Tuning a minibinder against an FmdE domain protein, side chain by side chain

Target sequence: MINDYVNAELMGAKKFHGHLGPYLVIGMRMGHLISSVLGDKPFSYRIHASVGWNPPPSCVIDGLQLTTPCTVGNSMIRVEELGDIEAWAKMDAREVKLRLIPQVRKRIDEETTKENEETFAGEIWEAGIEELFELHMSSS

Starting binder sequence: GDEEWVEIAQEILEARRKYKNYDRFMEEVLKIIEKYPEYAKRIFKFAKLFVRYRDLKKIPAFREILKKYPQLRELV

Folding the sequences together gives this model.
Amino acid sequence: MINDYVNAELMGAKKFHGHLGPYLVIGMRMGHLISSVLGDKPFSYRIHASVGWNPPPSCVIDGLQLTTPCTVGNSMIRVEELGDIEAWAKMDAREVKLRLIPQVRKRIDEETTKENEETFAGEIWEAGIEELFELHMSSS
Amino acid sequence: GDEEWVEIAQEILEARRKYKNYDRFMEEVLKIIEKYPEYAKRIFKFAKLFVRYRDLKKIPAFREILKKYPQLRELV
């Protein structure tokens, strides 16, 4: 998949992060969804991510920083203890929440190797958002 | 806040839940764009996240959207 074409966004992510693996791209897909709903204005919402500070799940953090106006450094990403690998954001009364589907998480954790990580990342990039996440949105 | 946009995004999500078929979903997306033309770019960006990237250009309704709204081609 990634080998079938060059994608500038994935290439930039790889350069920033150091490698192109599944959790980096999971974070990028989460960030695309969140920013499509809540917008790109800096400091308008905070993302909470239950991914912990240890790789591989913590690679989601870099994906979120690459795709939203939120970073750890600008205090708009709050990294929480590793849980269900969930990201949520709230702006006023509006909330967006994404949770990595357990079967996808299991596949990532059990099947990723040095040899296949970029192919797997490409699958995640190409997937429809519902193939990766349970999505919940609310208002008021 | 952008309350109107979030309501539109919920309409898109409801259409996706109702129609698993990509072409049917994109037909509904076109109707939503026609209802809220000032949101066409945001609607399109959000909706295409639900379709496998490789399949987008194969969908007849997706092509119809680009024909009616050529400015959206830059977002593909």

The target is a bacterial protein containing a formylmethanofuran dehydrogenase subunit E (FmdE) domain, and the binder is a helical protein of 76 residues. The site includes a target helix running from Arg29 to Leu38, a largely helical stretch from Trp125 to Glu131, and strands bearing Arg94, Leu135 and Met137. The binder meets it with helix 1, helix 3, and the loop leading into helix 4.

All structures and binding outcomes here are computed, not measured. Each mutant is compared with the baseline, meaning the best design up to that point.

The first mutant, Val51→Leu in the binder's loop, leaves predicted affinity about the same. Valine only grazes the target's Gly128, and the longer leucine merely brushes Glu126 and Ala127 as well. The extra carbon seems to find no pocket to fill, and the starting design remains the baseline.

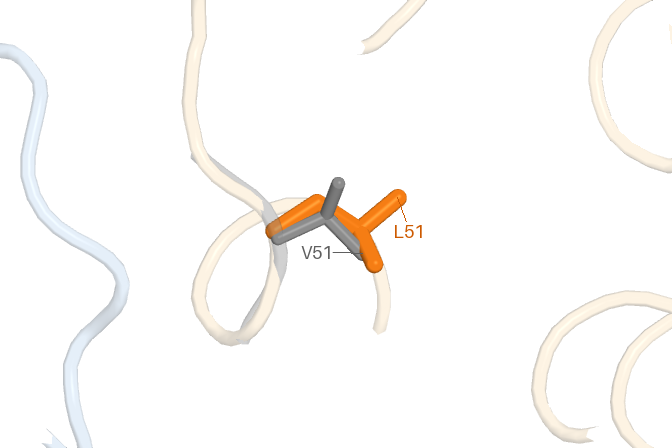
Val51→Leu, with no target residue near enough to draw; close-ups show the old side chain in gray, the new one in orange and target residues in blue. In every panel, a dashed line is a polar contact in that particular model; the discussion ignores those that don't recur across predictions.

Arg16→Phe, in helix 1, gives a predicted gain. The arginine formed a salt bridge with the target's Glu130, whereas the phenylalanine packs against that residue. The binder's neighboring Arg17 now takes up the salt bridge and hydrogen-bonds to the backbone of target Leu135. The benefit may come from adding a packing surface while keeping Glu130 paired with a positive charge. Phe16 joins the baseline.

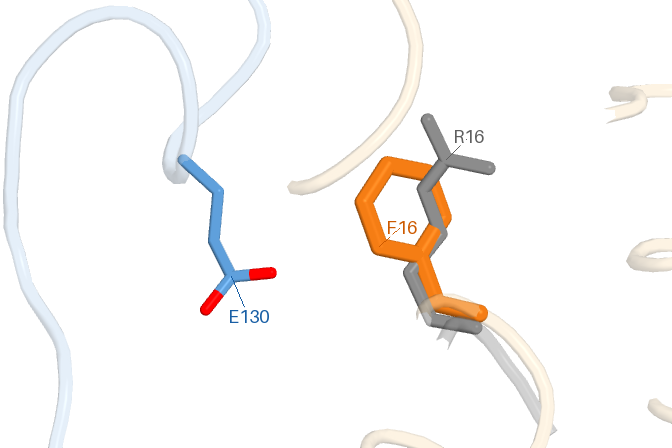
Arg16→Phe beside the target's Glu130.

At the start of helix 4, Tyr53→Arg is predicted to boost binding. Tyrosine touched the target's Asn3 and Glu126. Arginine lets go of Asn3, keeps the packing and backbone hydrogen bond with Glu126, and reaches target Trp125, lying against it and bonding to its backbone. That long reach plausibly outweighs the drawback of sitting near the target's positive Arg29. Arg53 is carried forward.

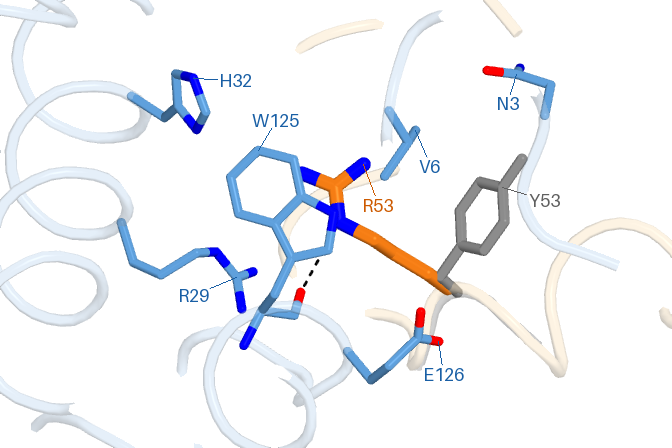
Tyr53→Arg with the target's Asn3, Arg29, His32, Trp125 and Glu126.

Asp2→Ala, at the tip of helix 1, makes no real difference to predicted binding. Alanine still touches the target's Arg94 but cannot form the aspartate's salt bridge. Charge pairs exposed to water often contribute little, which may be the case here. The baseline keeps Asp2.

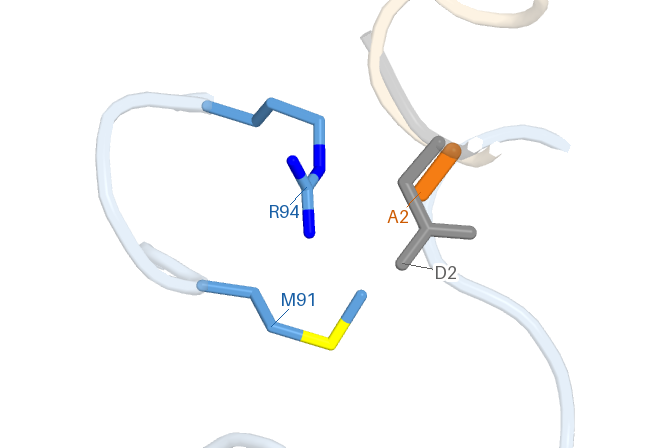
Asp2→Ala near the target's Met91 and Arg94.

The loop substitution Val51→Asp brings a large predicted loss and is discarded. Where valine made only glancing contact, aspartate presses against the target's Gly128 and puts a negative charge near Glu131. Helix 3 is disturbed too: binder Phe46 leaves target Leu33, Phe50 leaves Glu130, and the backbone hydrogen bond to Ile129 shifts from Leu49 to Phe50. Since leucine was tolerated at 51, charge repulsion is a likelier cause than size.

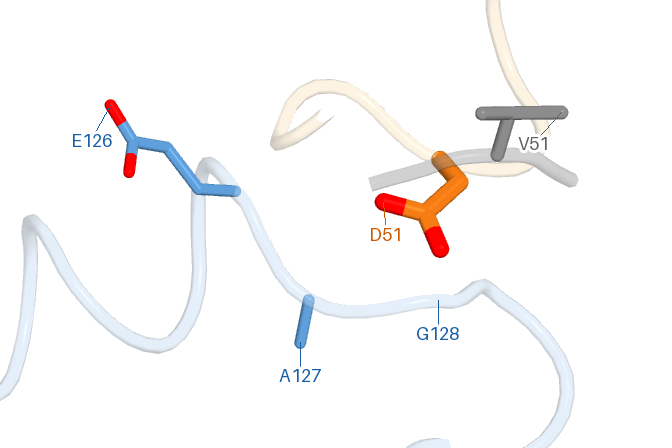
Val51→Asp next to the target's Glu126, Ala127 and Gly128.

Combining Leu13→Asn in helix 1 with Phe50→Asp in helix 3 yields what is expected to be a much weaker binder. Leu13 rested on the target's Leu135 and Met137, and Phe50 on Ile129, Glu130 and Leu135. The mutant cannot be placed reliably on the target, so its contacts are unknown. Polar groups are costly to bury against a greasy patch, and Asp50 could also repel Glu130, but the two effects cannot be separated. Neither substitution is kept.

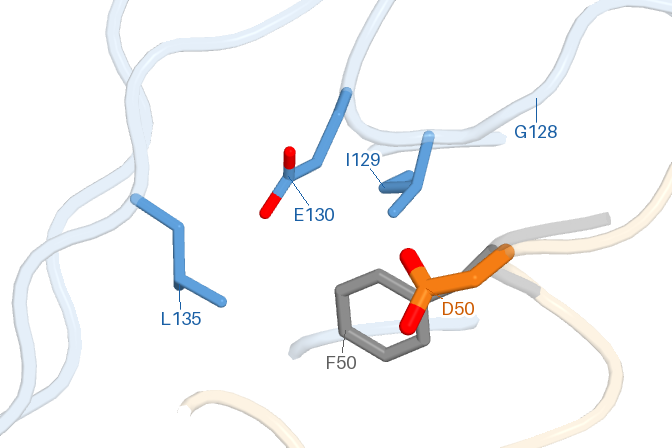
Phe50→Asp with the target's Gly128, Ile129, Glu130 and Leu135.

With Arg17→Asn in helix 1 and Arg52→His in the loop, predicted affinity decreases sharply. Both arginines formed salt bridges with the target, Arg17 with Glu130 and Arg52 with Glu131. Asn17 makes no lasting contact, while His52 only packs on Glu126 and Ala127. The binder's Leu49, Phe50 and Arg54 lose contacts as well. Removing positive charge from opposite an acidic stretch is a plausible cause, though either substitution could dominate. The baseline stands.

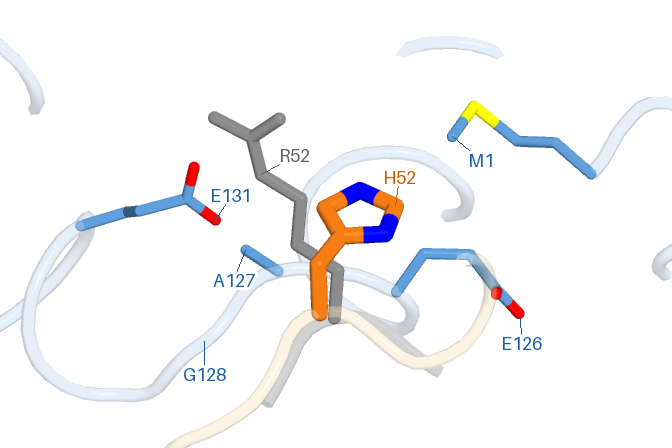
Arg52→His with the target's Glu126, Ala127, Gly128 and Erstwhile partner Glu131.

Arg52→Pro on its own leaves predicted binding essentially unchanged. Proline gives up the arginine's contacts with target Ala127 and Glu131, including the salt bridge, and settles against Gly128. That bridge appears dispensable, unless proline compensates by stiffening the loop. This casts some suspicion on Asn17 in the previous mutant, although histidine need not behave like proline. Arg52 stays.

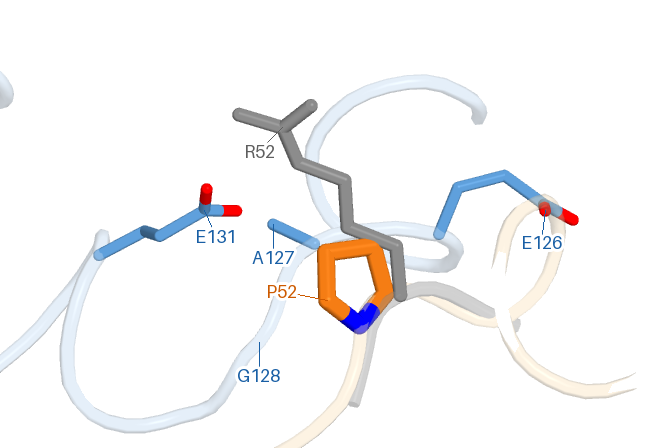
Arg52→Pro beside the target's Glu126, Ala127, Gly128 and Glu131.

Reversing a charge on helix 1 with Glu14→Arg produces neither a predicted gain nor a loss. Neither side chain holds a steady contact with the target, and a new hydrogen bond from binder Gln10 to target Ser139 has no evident effect. The substitution is not adopted.

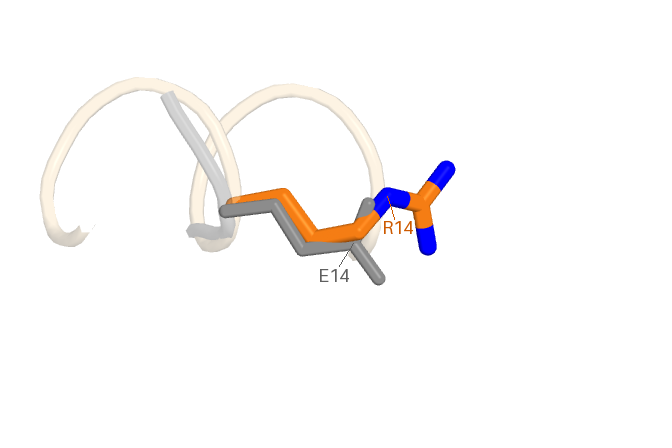
Glu14→Arg, with no target residue close enough to be shown.

The Trp5→Ala mutant, also in helix 1, is expected to bind about as well as the baseline. Tryptophan lay on the target's Val37 and hydrogen-bonded to the backbone of Ser36 and Val37. Alanine scarcely reaches Val37, but the binder's Ala9 now packs there, perhaps making up part of the difference. The large ring seems less important than its contacts suggest, though the baseline retains it.

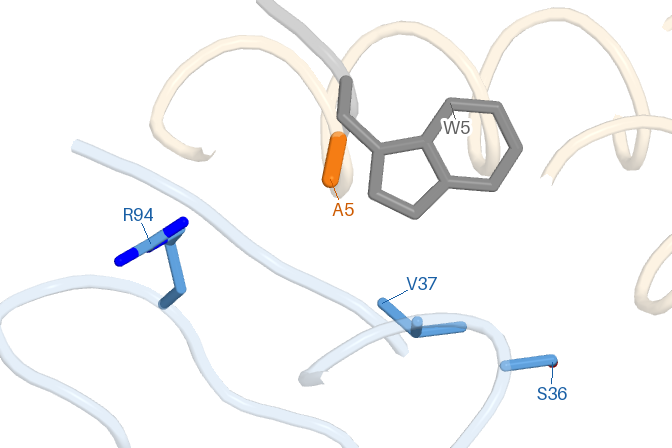
Trp5→Ala near the target's Ser36, Val37 and Arg94.

Arg17→Ser is predicted to diminish binding. Serine is too short to replace the arginine's salt bridge with target Glu130 or its bond to the Leu135 backbone. The binder's Tyr22 picks up Glu130 instead, but along helix 3, Phe46, Leu49 and Phe50 each lose a contact. Together with the Asn17 double mutant, this suggests that a short, neutral side chain here leaves the binder less well seated. Arg17 is retained.

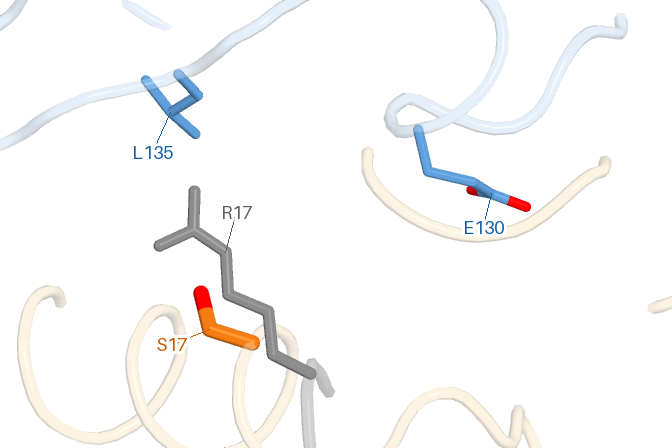
Arg17→Ser with the target's Glu130 and Leu135.

Pairing Asp2→Ala with Val6→Phe, both in helix 1, increases predicted affinity. Ala2 loses the salt bridge to the target's Arg94 and only skims that residue and Met91. Val6 touched just Arg94, whereas Phe6 spreads across Val37, Arg94, Met137 and Ser138, spanning the target's helix and strands. Because Asp2→Ala alone was neutral on the same baseline, the gain probably comes from the ring covering this partly hydrophobic surface. Both substitutions enter the baseline.

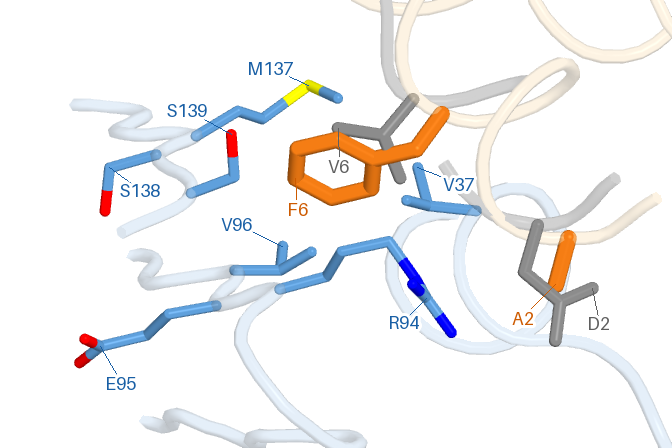
Val6→Phe and Asp2→Ala, with target residues including Val37, Arg94, Met137 and Ser138.

Predicted affinity holds steady with Leu13→Tyr in helix 1. Like leucine, tyrosine packs on the target's Leu135 and Met137, and it adds a hydrogen bond to the Leu135 backbone. Meanwhile binder Arg17 loses its links to Leu135 and Glu130, Tyr22 moves onto Glu130, and Gln10 loses its bond to the Met137 backbone. This looks like an even trade, and it suggests that Arg17's contacts can be replaced in the right surroundings. Leu13 remains.

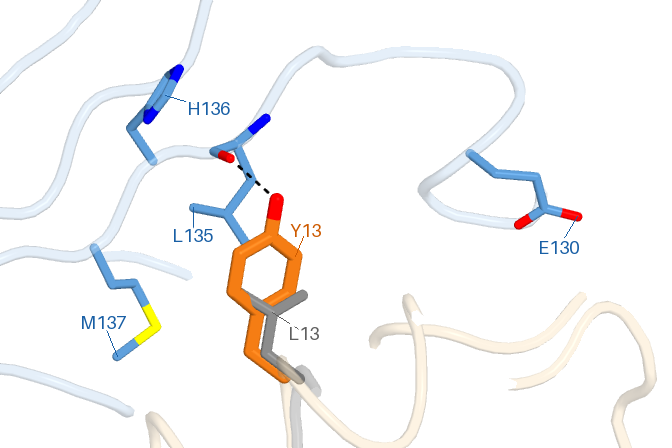
Leu13→Tyr with the target's Glu130, Leu135, His136 and Met137.

Glu3→Arg, near the start of helix 1, has no appreciable effect on predicted binding. Both side chains are only just in reach of the target's Arg94, probably too loosely for the sign of the charge to matter. The baseline is unchanged.

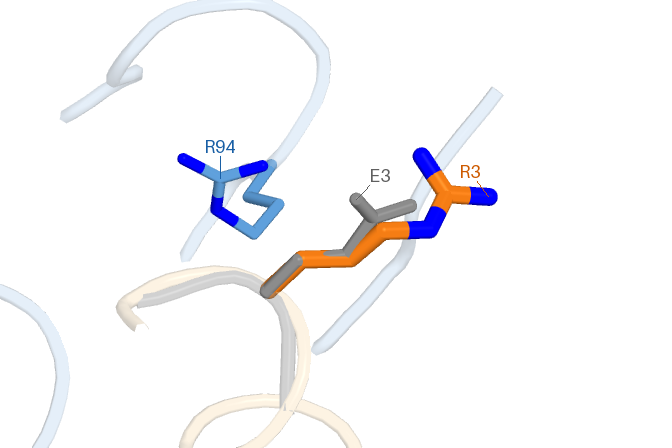
Glu3→Arg near the target's Arg94.

Leu13→Val is expected to make neither a stronger nor a weaker binder. The shorter valine keeps contact with the target's Leu135 but no longer reaches Met137, while binder Phe6 picks up target Ser139 and Glu3 settles on Arg94. Position 13 seems to accept a range of sizes, provided the side chain can pack on Leu135. Leucine stays in place.

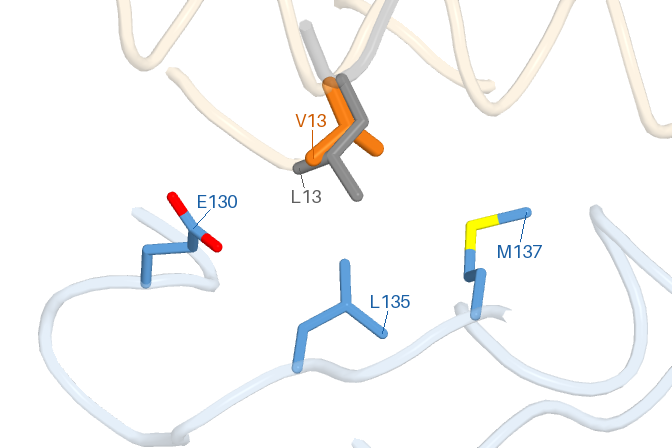
Leu13→Val with the target's Glu130, Leu135 and Met137.

Ala2→Phe, at the tip of helix 1, leaves predicted affinity level. The ring packs on the target's Leu38, Met91, Asp92 and Arg94, far more than alanine reached, while binder Trp5 and Arg42 lose their bonds to the Ser36 backbone and Arg42 switches to Val37. The contacts do not clearly explain why the added packing brings no benefit. Ala2 is kept.

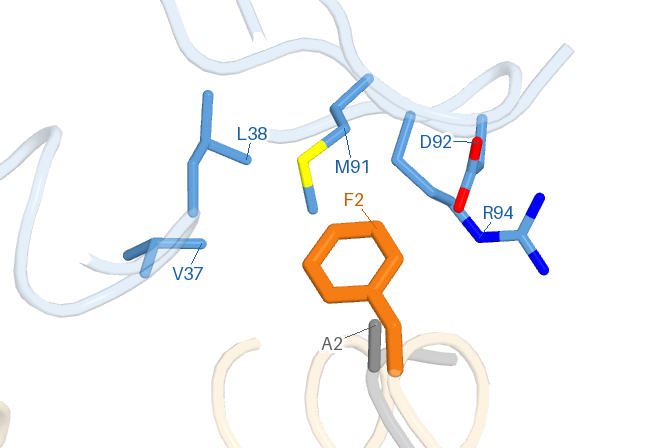
Ala2→Phe among the target's Val37, Leu38, Met91, Asp92 and Arg94.

The best design overall carries Asp2→Ala, Val6→Phe, Arg16→Phe and Tyr53→Arg. Its interface is modelled with confidence, and it shows a large predicted gain over the starting binder.

Final binder sequence: GAEEWFEIAQEILEAFRKYKNYDRFMEEVLKIIEKYPEYAKRIFKFAKLFVRRRDLKKIPAFREILKKYPQLRELV

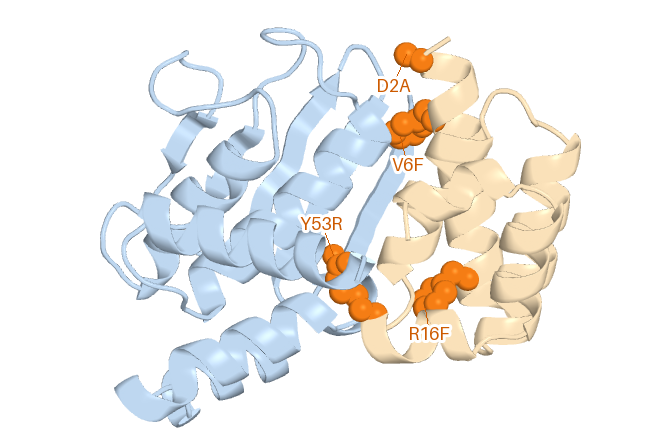
The final complex, with the target in pale blue, the binder in pale orange and side chains that differ from the start as orange spheres.

For this target, the predictions favor a hydrophobic center bordered by arginines. On helix 3, the binder's Phe46 and Leu49 cover the target helix around Leu33, and Phe50 sits on Ile129 and Leu135, although none was tested alone. On helix 1, the predictions favor phenylalanine at 6, between the target's Val37 and Met137, and at 16, against Glu130. Position 13 needs only to pack on Leu135, with leucine, valine and tyrosine faring alike. Arginine is favored at 17, facing Glu130, and at 53, reaching Trp125 and Glu126.

Binder positions 2, 3, 5 and 14 tolerate the substitutions tried, and 52 accepts proline. The predictions argue against a negative charge at 51 near the target's Glu131, short polar side chains at 17, and making 13 and 50 polar together.